Shaping a minibinder against bacterial dihydrofolate reductase

How does a small protein grip a surface where lysines and arginines sit beside hydrophobic side chains and exposed backbone? Charged and polar groups need partners when they give up their water, while nonpolar patches need a close fit. This site on bacterial dihydrofolate reductase poses both problems to a 65-residue minibinder. All structures and binding outcomes here are computational estimates, and none has been measured.

Target sequence: MNILLIAAISADGRIAKSADQLANWTSKEDKRFFVSKTKEAGALIMGRKTYDTIGRPLPNRLNIIMSREADESKNIHGELEYTAKSPVEIIEELKARGFSSVVIGGGTSIYSLFLKEGLVTDLYLTVESILFGSGVPLVDNAPQLKLDLQTVEKIGEQSVLLHYKVTL

Starting binder: SEKEDNERETKMLGVLRLIQEVLSKGRITKAEADRYRREVHDARAAKKPTFSIIVQGVRLTFPLN

Folding the sequences together gives this model.
């Protein structure tokens, strides 16, 4: 199963300037890649705080929202599922349901949880032409991992899309 | 087409990020942000060409197509 971590980062490796400045600083090309890739996978996992900024499930893909206070009465069959399950449990259930890939859409804590469990197979990182100088990290307290560079692509005028495979 | 639908979603994500930005800066209320999020999803689904929000008396208009 392909487990794809997708994120946009600043040139200094941040996903936001601060927790309350999740501003629209990412490129349209990054957003286009995100839409296309999550639809192709058919499933998208994100944290509750990230989902709250979107407000409704993104159409034509299964949206899985990780929350310790998951309320399954708010699930919408085939579209939106809240869960308090572990990353391993979520992945095993997706495999059993016939998914061959899933996107991990963040934030930091969700990225970190999947990396800690050794589940992530691929990283797709869009590097934007901005330096934050400080801010919210991509990961927090994750293990050191080796990455194998697959592709480097300039997207639009100001952004670079990196694809890595995670190696042992 | 799927390409057109993907572009509408891409543009909707841009508007959603702006809604979050102005909310986090206290320029709109949580109730206003929740309403704008619902409305931009509805506008995308209805294939509207534009979407607008009002921030501190100023109308901001964004293409969705």
């Amino acid at each position: 199963m392909n487990i794809l971590l997708i994120a946009a980062i600043s040139a200094d490796g941040r996903i936001a300037k601060s927790a309350d400045q999740l501003a629209n600083w990412t490129s349209k090309e990054d957003k286009r890649f995100f839409v296309s890739k999550t639809k192709e996978a058919g499933a998208l996992i994100m944290g509750r705080k990230t989902y709250d900024t979107i407000g409704r499930p993104l159409p034509n893909r299964l949206n899985i929202i990780m929350s310790r206070e998951a309320d399954e009465s708010k699930n919408i069959h085939g579209e939106l599922e809240y869960t308090a399950k572990s990353p391993v449990e979520i992945i095993e259930e997706l495999k059993a349901r016939g998914f061959s890939s899933v996107v991990i859409g963040g934030g930091t804590s969700i990225y970190s949880l999947f990396l800690k469990e050794g589940l992530v197979t691929d990283l797709y990182l869009t590097v934007e032409s901005i330096l934050f100088g400080s801010g919210v990290p991509l990961v927090d307290n994750a293990p050191q991992l080796k990455l194998d560079l697959q592709t480097v692509e300039k997207i639009g005028e100001q952004s670079v899309l990196l694809h890595y495979k995670v190696t042992l | 087409s799927e390409k057109e639908d993907n572009e509408r979603e891409t543009k909707m994500l841009g508007v959603l990020r702006l809604i979050q930005e102005v909310l986090s800066k206290g320029r709109i209320t949580k109730a206003e942000a929740d309403r704008y999020r619902r409305e931009v999803h509805d506008a995308r689904a209805a294939k509207k060409p534009t979407f607008s929000i009002i921030v501190q008396g100023v109308r901001l208009t964004f293409p969705l197509n």

The binder's first helix runs along the target's basic stretch from K31 to K39, and its second lies by target D52 to P59. Each candidate is made from and compared with the reference, the best design so far.

What happens with E9→Q + D42→L + R44→K, spread across both helices?

Result: This is a far poorer predicted binder. In the reference, E9 forms salt bridges with target K39 and R61, D42 pairs with target R56, and R44 rests on target P59. The candidate cannot be placed reliably. Lost charge pairing is a likely cause, though no single substitution can be blamed.

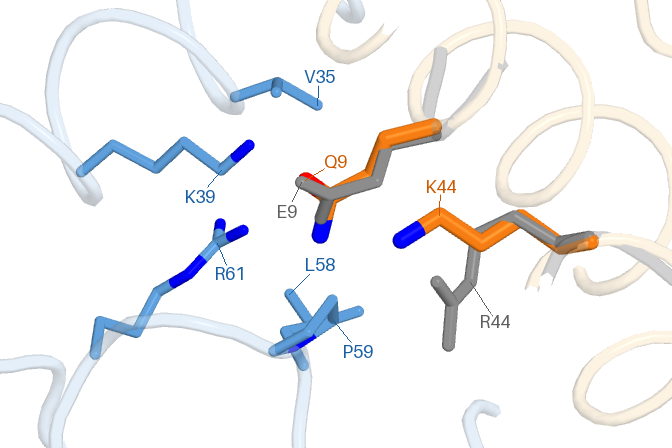
E9→Q and R44→K overlaid on the reference pose near target K39, P59 and R61, with old side chains gray, new ones orange and target residues blue. Dashes in these pictures mark polar contacts in a single prediction; only those that persist from model to model count as bonds in the text.

How does K11→N, in the first helix, fare?

Result: It makes a better predicted binder and becomes the reference. The lysine has no lasting partner, whereas asparagine hydrogen-bonds to target K28, which binder E7 and T10 now also reach. Removing a positive charge plausibly lets K28 approach.

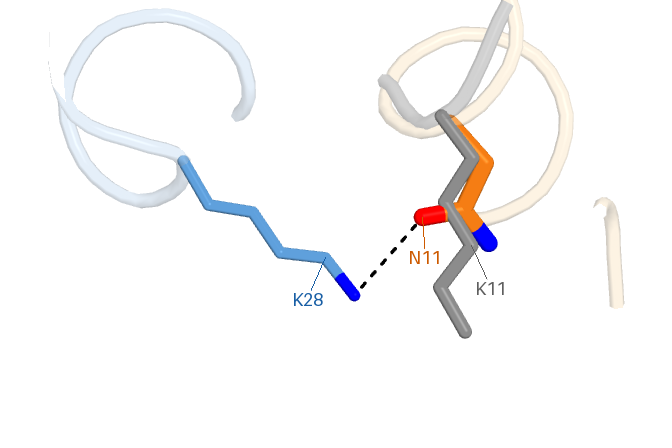
K11→N beside target K28.

What about E9→Q + T10→D + L13→A, all along the first helix?

Result: Predicted binding is far poorer, with no dependable pose. The candidate gives up the charge of E9, the fit of T10 against target K28, K31 and R32, and the bulk of L13 against target K31 and V35. Any of these could matter.

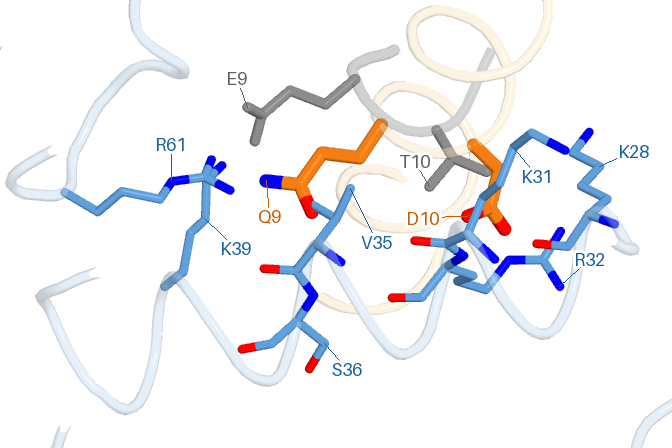
E9→Q and T10→D overlaid on the reference pose near target K31, R32, K39 and R61.

What does G14→K do in the middle of that helix?

Result: The candidate is a far poorer predicted binder, and its placement is uncertain. Glycine only grazes target N24 and K31. A long, positive side chain here probably crowds the interface or repels K31.

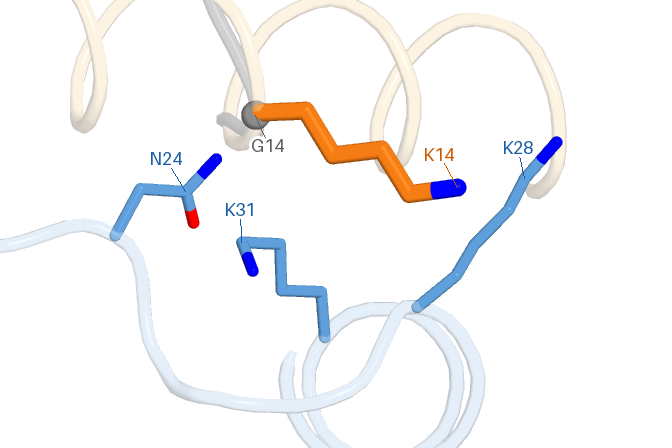
G14→K overlaid on the reference pose near target N24, K28 and K31.

How does E9→Y + T10→E + R37→L compare?

Result: It is a far poorer predicted binder that settles into no clear pose. Besides altering E9 and T10, it removes the second-helix arginine that hydrogen-bonds to the backbone of target D52 and T53. A leucine side chain cannot make those bonds, but its share of the loss is unknown.

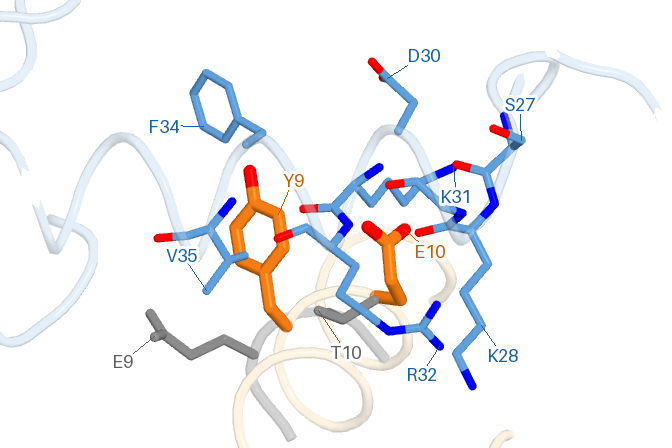
E9→Y and T10→E overlaid on the reference pose near target K28, K31, R32 and V35.

What follows from H41→Y, exchanging one ring for another in the second helix?

Result: A far poorer predicted binder emerges. Histidine hydrogen-bonds to the backbone of target I54 and lies against R56. Tyrosine keeps R56 and reaches P59, but bonds to the backbone of P57 instead, while binder R37 loses its bond to target D52. The longer side chain seems to shift the fit, at a cost that new contacts do not repay.

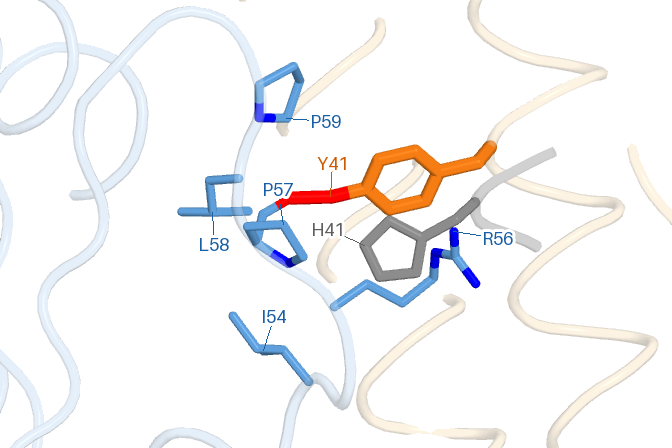
H41→Y among target I54, R56, P57 and P59.

And a ring in the first helix, T10→Y?

Result: This too is a far poorer predicted binder. Tyrosine keeps threonine's contacts with target K28, K31 and R32 and adds a hydrogen bond to R32. However, binder E7 and N11 lose their links to K28, suggesting that the ring disrupts the surrounding polar network.

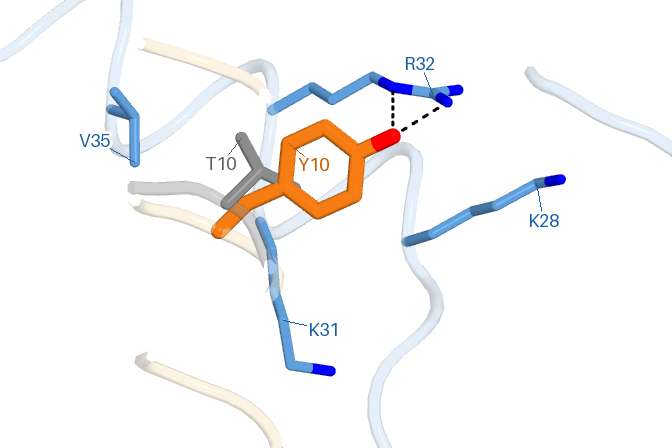
T10→Y beside target K28, K31, R32 and V35.

Where does N6→Y + R17→Y + H41→D, touching both helices, leave the design?

Result: Predicted binding is about the same, so the reference stays. Y6 loses asparagine's hydrogen bond to target K39. Y17 extends arginine's contacts with target N24 and K31 to A23, T53 and I54. D41 trades the backbone bond to target I54 for a salt bridge with R56. Gains and losses may cancel.

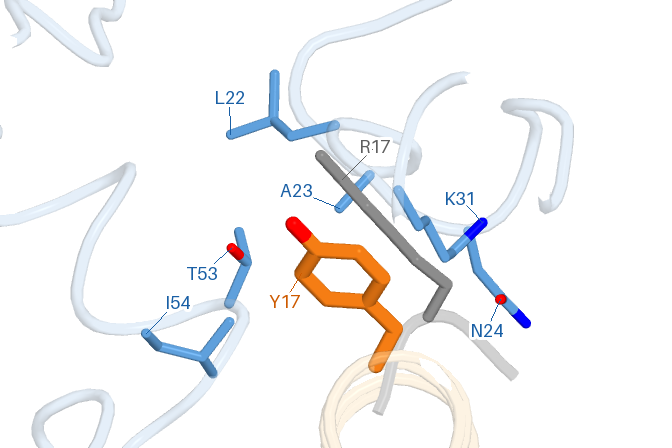
R17→Y among target A23, N24, K31, T53 and I54.

What is the effect of R37→W in the second helix?

Result: The design becomes a far poorer predicted binder, with no trustworthy pose. Arginine's flexible arm delivers hydrogen-bond donors to the backbone of target D52 and T53, at the end of a helix. Rigid, bulky tryptophan probably cannot reproduce that geometry.

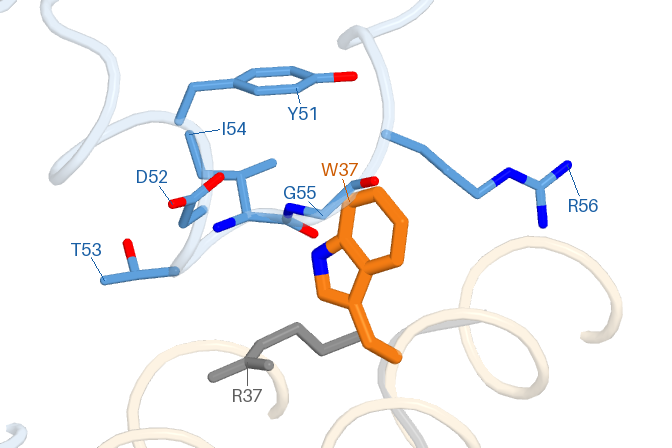
R37→W overlaid on the reference pose near target D52, T53 and I54.

What comes of L18→V + Q20→T + E21→I, late in the first helix?

Result: This is a better predicted binder, and all three substitutions enter the reference. Where glutamate meets target A23, isoleucine lies along L22, A23 and N24. Binder position 18 stays peripheral, and T20 touches target L22 and T53 more lightly than glutamine does. Shedding the charge at binder position 21 may help, but that change is not isolated.

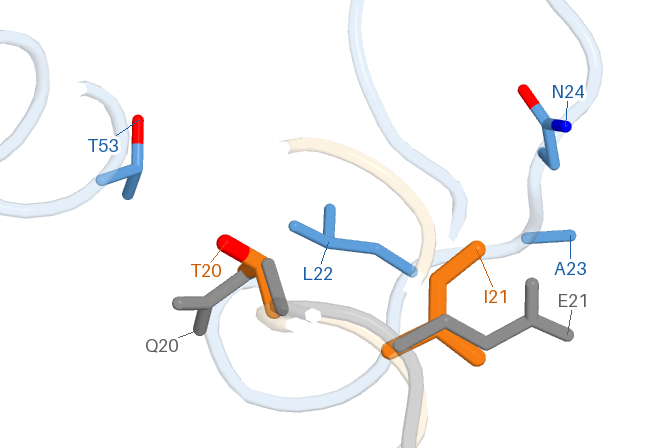
E21→I and Q20→T near target L22, A23, N24 and T53.

How does N6→Y + E9→T + S24→Y, spanning the first helix, turn out?

Result: It gives a far poorer predicted binder whose position is unresolved. The reference holds target K39 through both N6 and E9, and both are replaced. Binder S24 only skims the target loop from D20 to L22, and the effect of a ring there cannot be separated out.

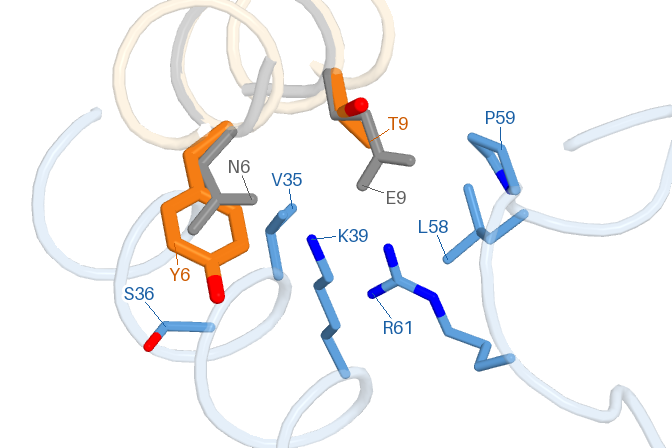
E9→T and N6→Y near target V35, K39, P59 and R61.

What does E9→G do by itself?

Result: Predicted binding is far poorer, and no reliable pose remains. Glycine has nothing to pair with target K39 and R61 or to lay against V35 and P59. It may also loosen the binder's helix.

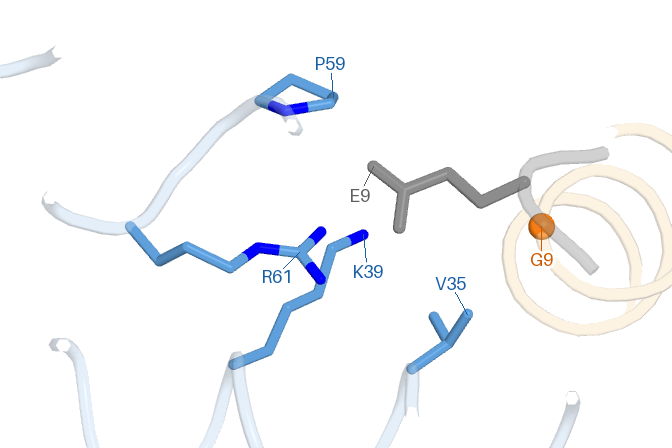
E9→G overlaid on the reference pose near target V35, K39, P59 and R61.

What about I21→S, putting a small polar group late in the first helix?

Result: Serine yields a better predicted binder and is carried forward. It covers less of the target loop than isoleucine, but keeps A23 and hydrogen-bonds to the backbone of Q21. Binder R17 also gains a hydrogen bond to target T26, despite sitting near the like charge of K31. These directed bonds apparently outweigh the lost nonpolar contact.

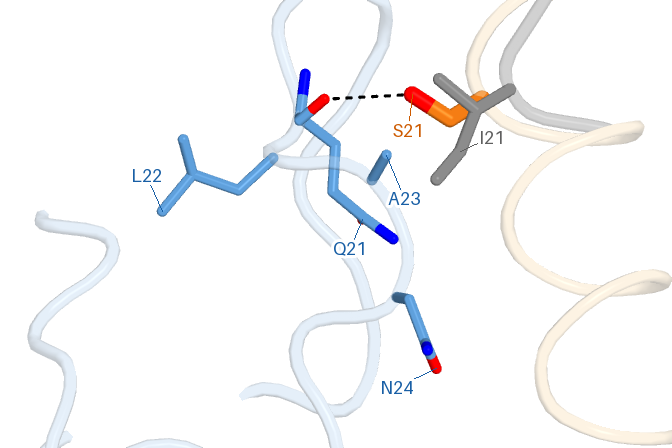
I21→S beside target Q21, L22, A23 and N24.

How does serine fare earlier in the helix, as E9→S?

Result: Here it makes a far poorer predicted binder, without a credible pose. Serine is neutral and probably too short to span target K39 and R61. Since glycine fares similarly, loss of the glutamate side chain is the simplest shared explanation.

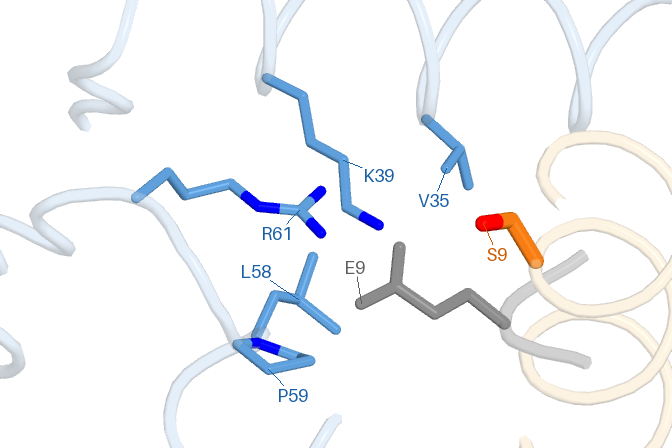
E9→S overlaid on the reference pose near target V35, K39, P59 and R61.

What happens with S21→Y + S24→V + H41→E?

Result: The candidate is a poorer predicted binder. The bonds from S21 and H41 to the backbone of target Q21 and I54 disappear, which may explain the decline. Y21 only brushes target N24, E41 hardly reaches target R56 and P59, and binder position 24 remains without a steady partner.

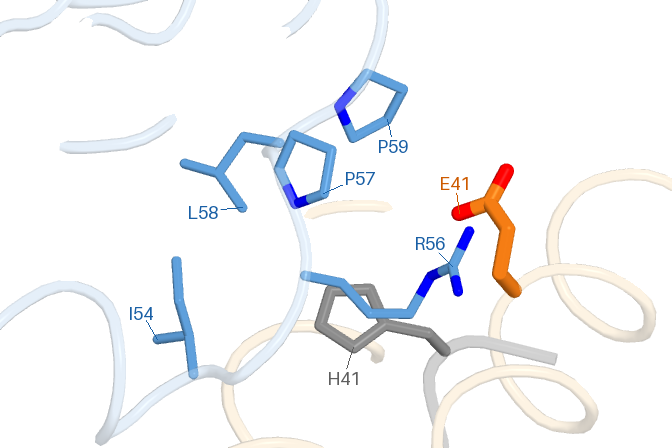
H41→E near target I54, R56 and P59.

And the hydrophobic set N6→I + L16→I + H41→W?

Result: It is a poorer predicted binder. Tryptophan keeps the backbone bond to target I54 and adds contact with L58 and P59, while I16 still meets I54. But I6 cannot hydrogen-bond to target K39, and binder R17 lets go of target T26. Those losses may matter, though the contacts do not settle the cause.

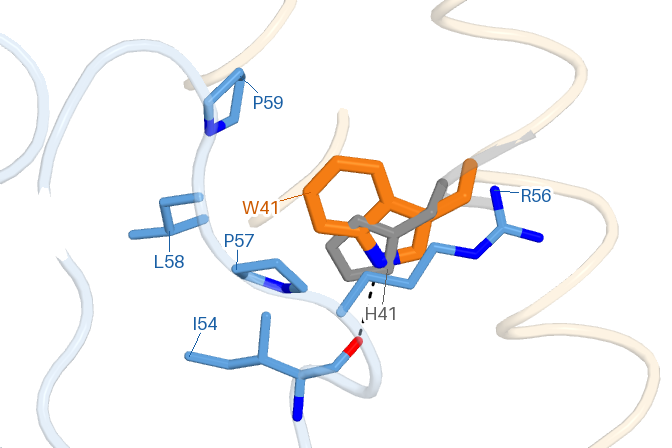
H41→W among target I54, R56, L58 and P59.

What does N6→D, an added negative charge early in the first helix, bring?

Result: Predicted binding is essentially unchanged, and the reference stands. Aspartate stays against target V35 and turns the hydrogen bond with K39 into a salt bridge. Binder E2 also pairs with K39, but E9 loses that pairing, so the lysine appears mainly to change partners.

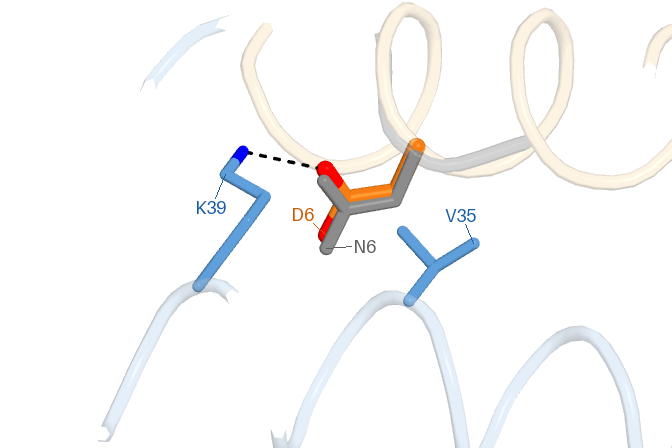
N6→D beside target V35 and K39.

The best design overall carries K11→N + L18→V + Q20→T + E21→S, the last by way of isoleucine. It is a far better predicted binder than the start, with a confidently modelled interface.

Final binder: SEKEDNERETNMLGVLRVITSVLSKGRITKAEADRYRREVHDARAAKKPTFSIIVQGVRLTFPLN

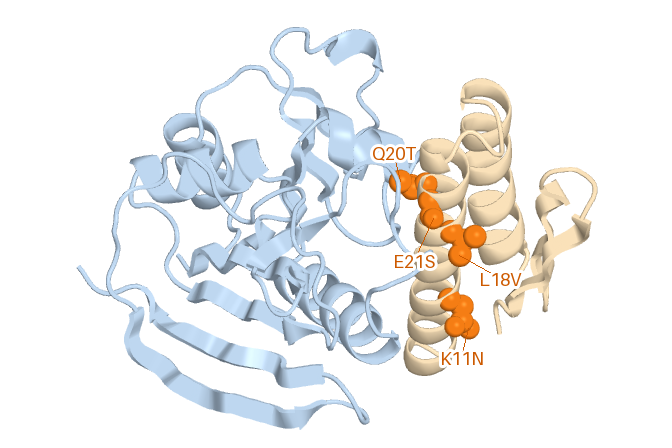
The whole final complex, with the target pale blue, the binder pale orange and side chains that differ from the start as orange spheres.

What, then, does this target want? Along its basic stretch, the predictions favor acidic and compact polar partners. The clearest case is binder E9, which reaches target K39 and R61 while lying against V35 and P59. Binder E7, T10 and N11 gather around target K28, and position 6 accepts asparagine or aspartate. Binder L13 and L16 supply nonpolar contact, and D42 pairs with target R56, although none of these three is tested alone.

Elsewhere the predictions favor side chains that hydrogen-bond to exposed backbone: serine at binder position 21 for target Q21, arginine at 37 for target D52 and T53, and histidine at 41 for target I54. They disfavor replacing E9, putting lysine at 11 or 14, and introducing tyrosine at 10 or 41 or tryptophan at 37. In these models, an added contact seems most useful when it leaves the neighboring polar bonds intact.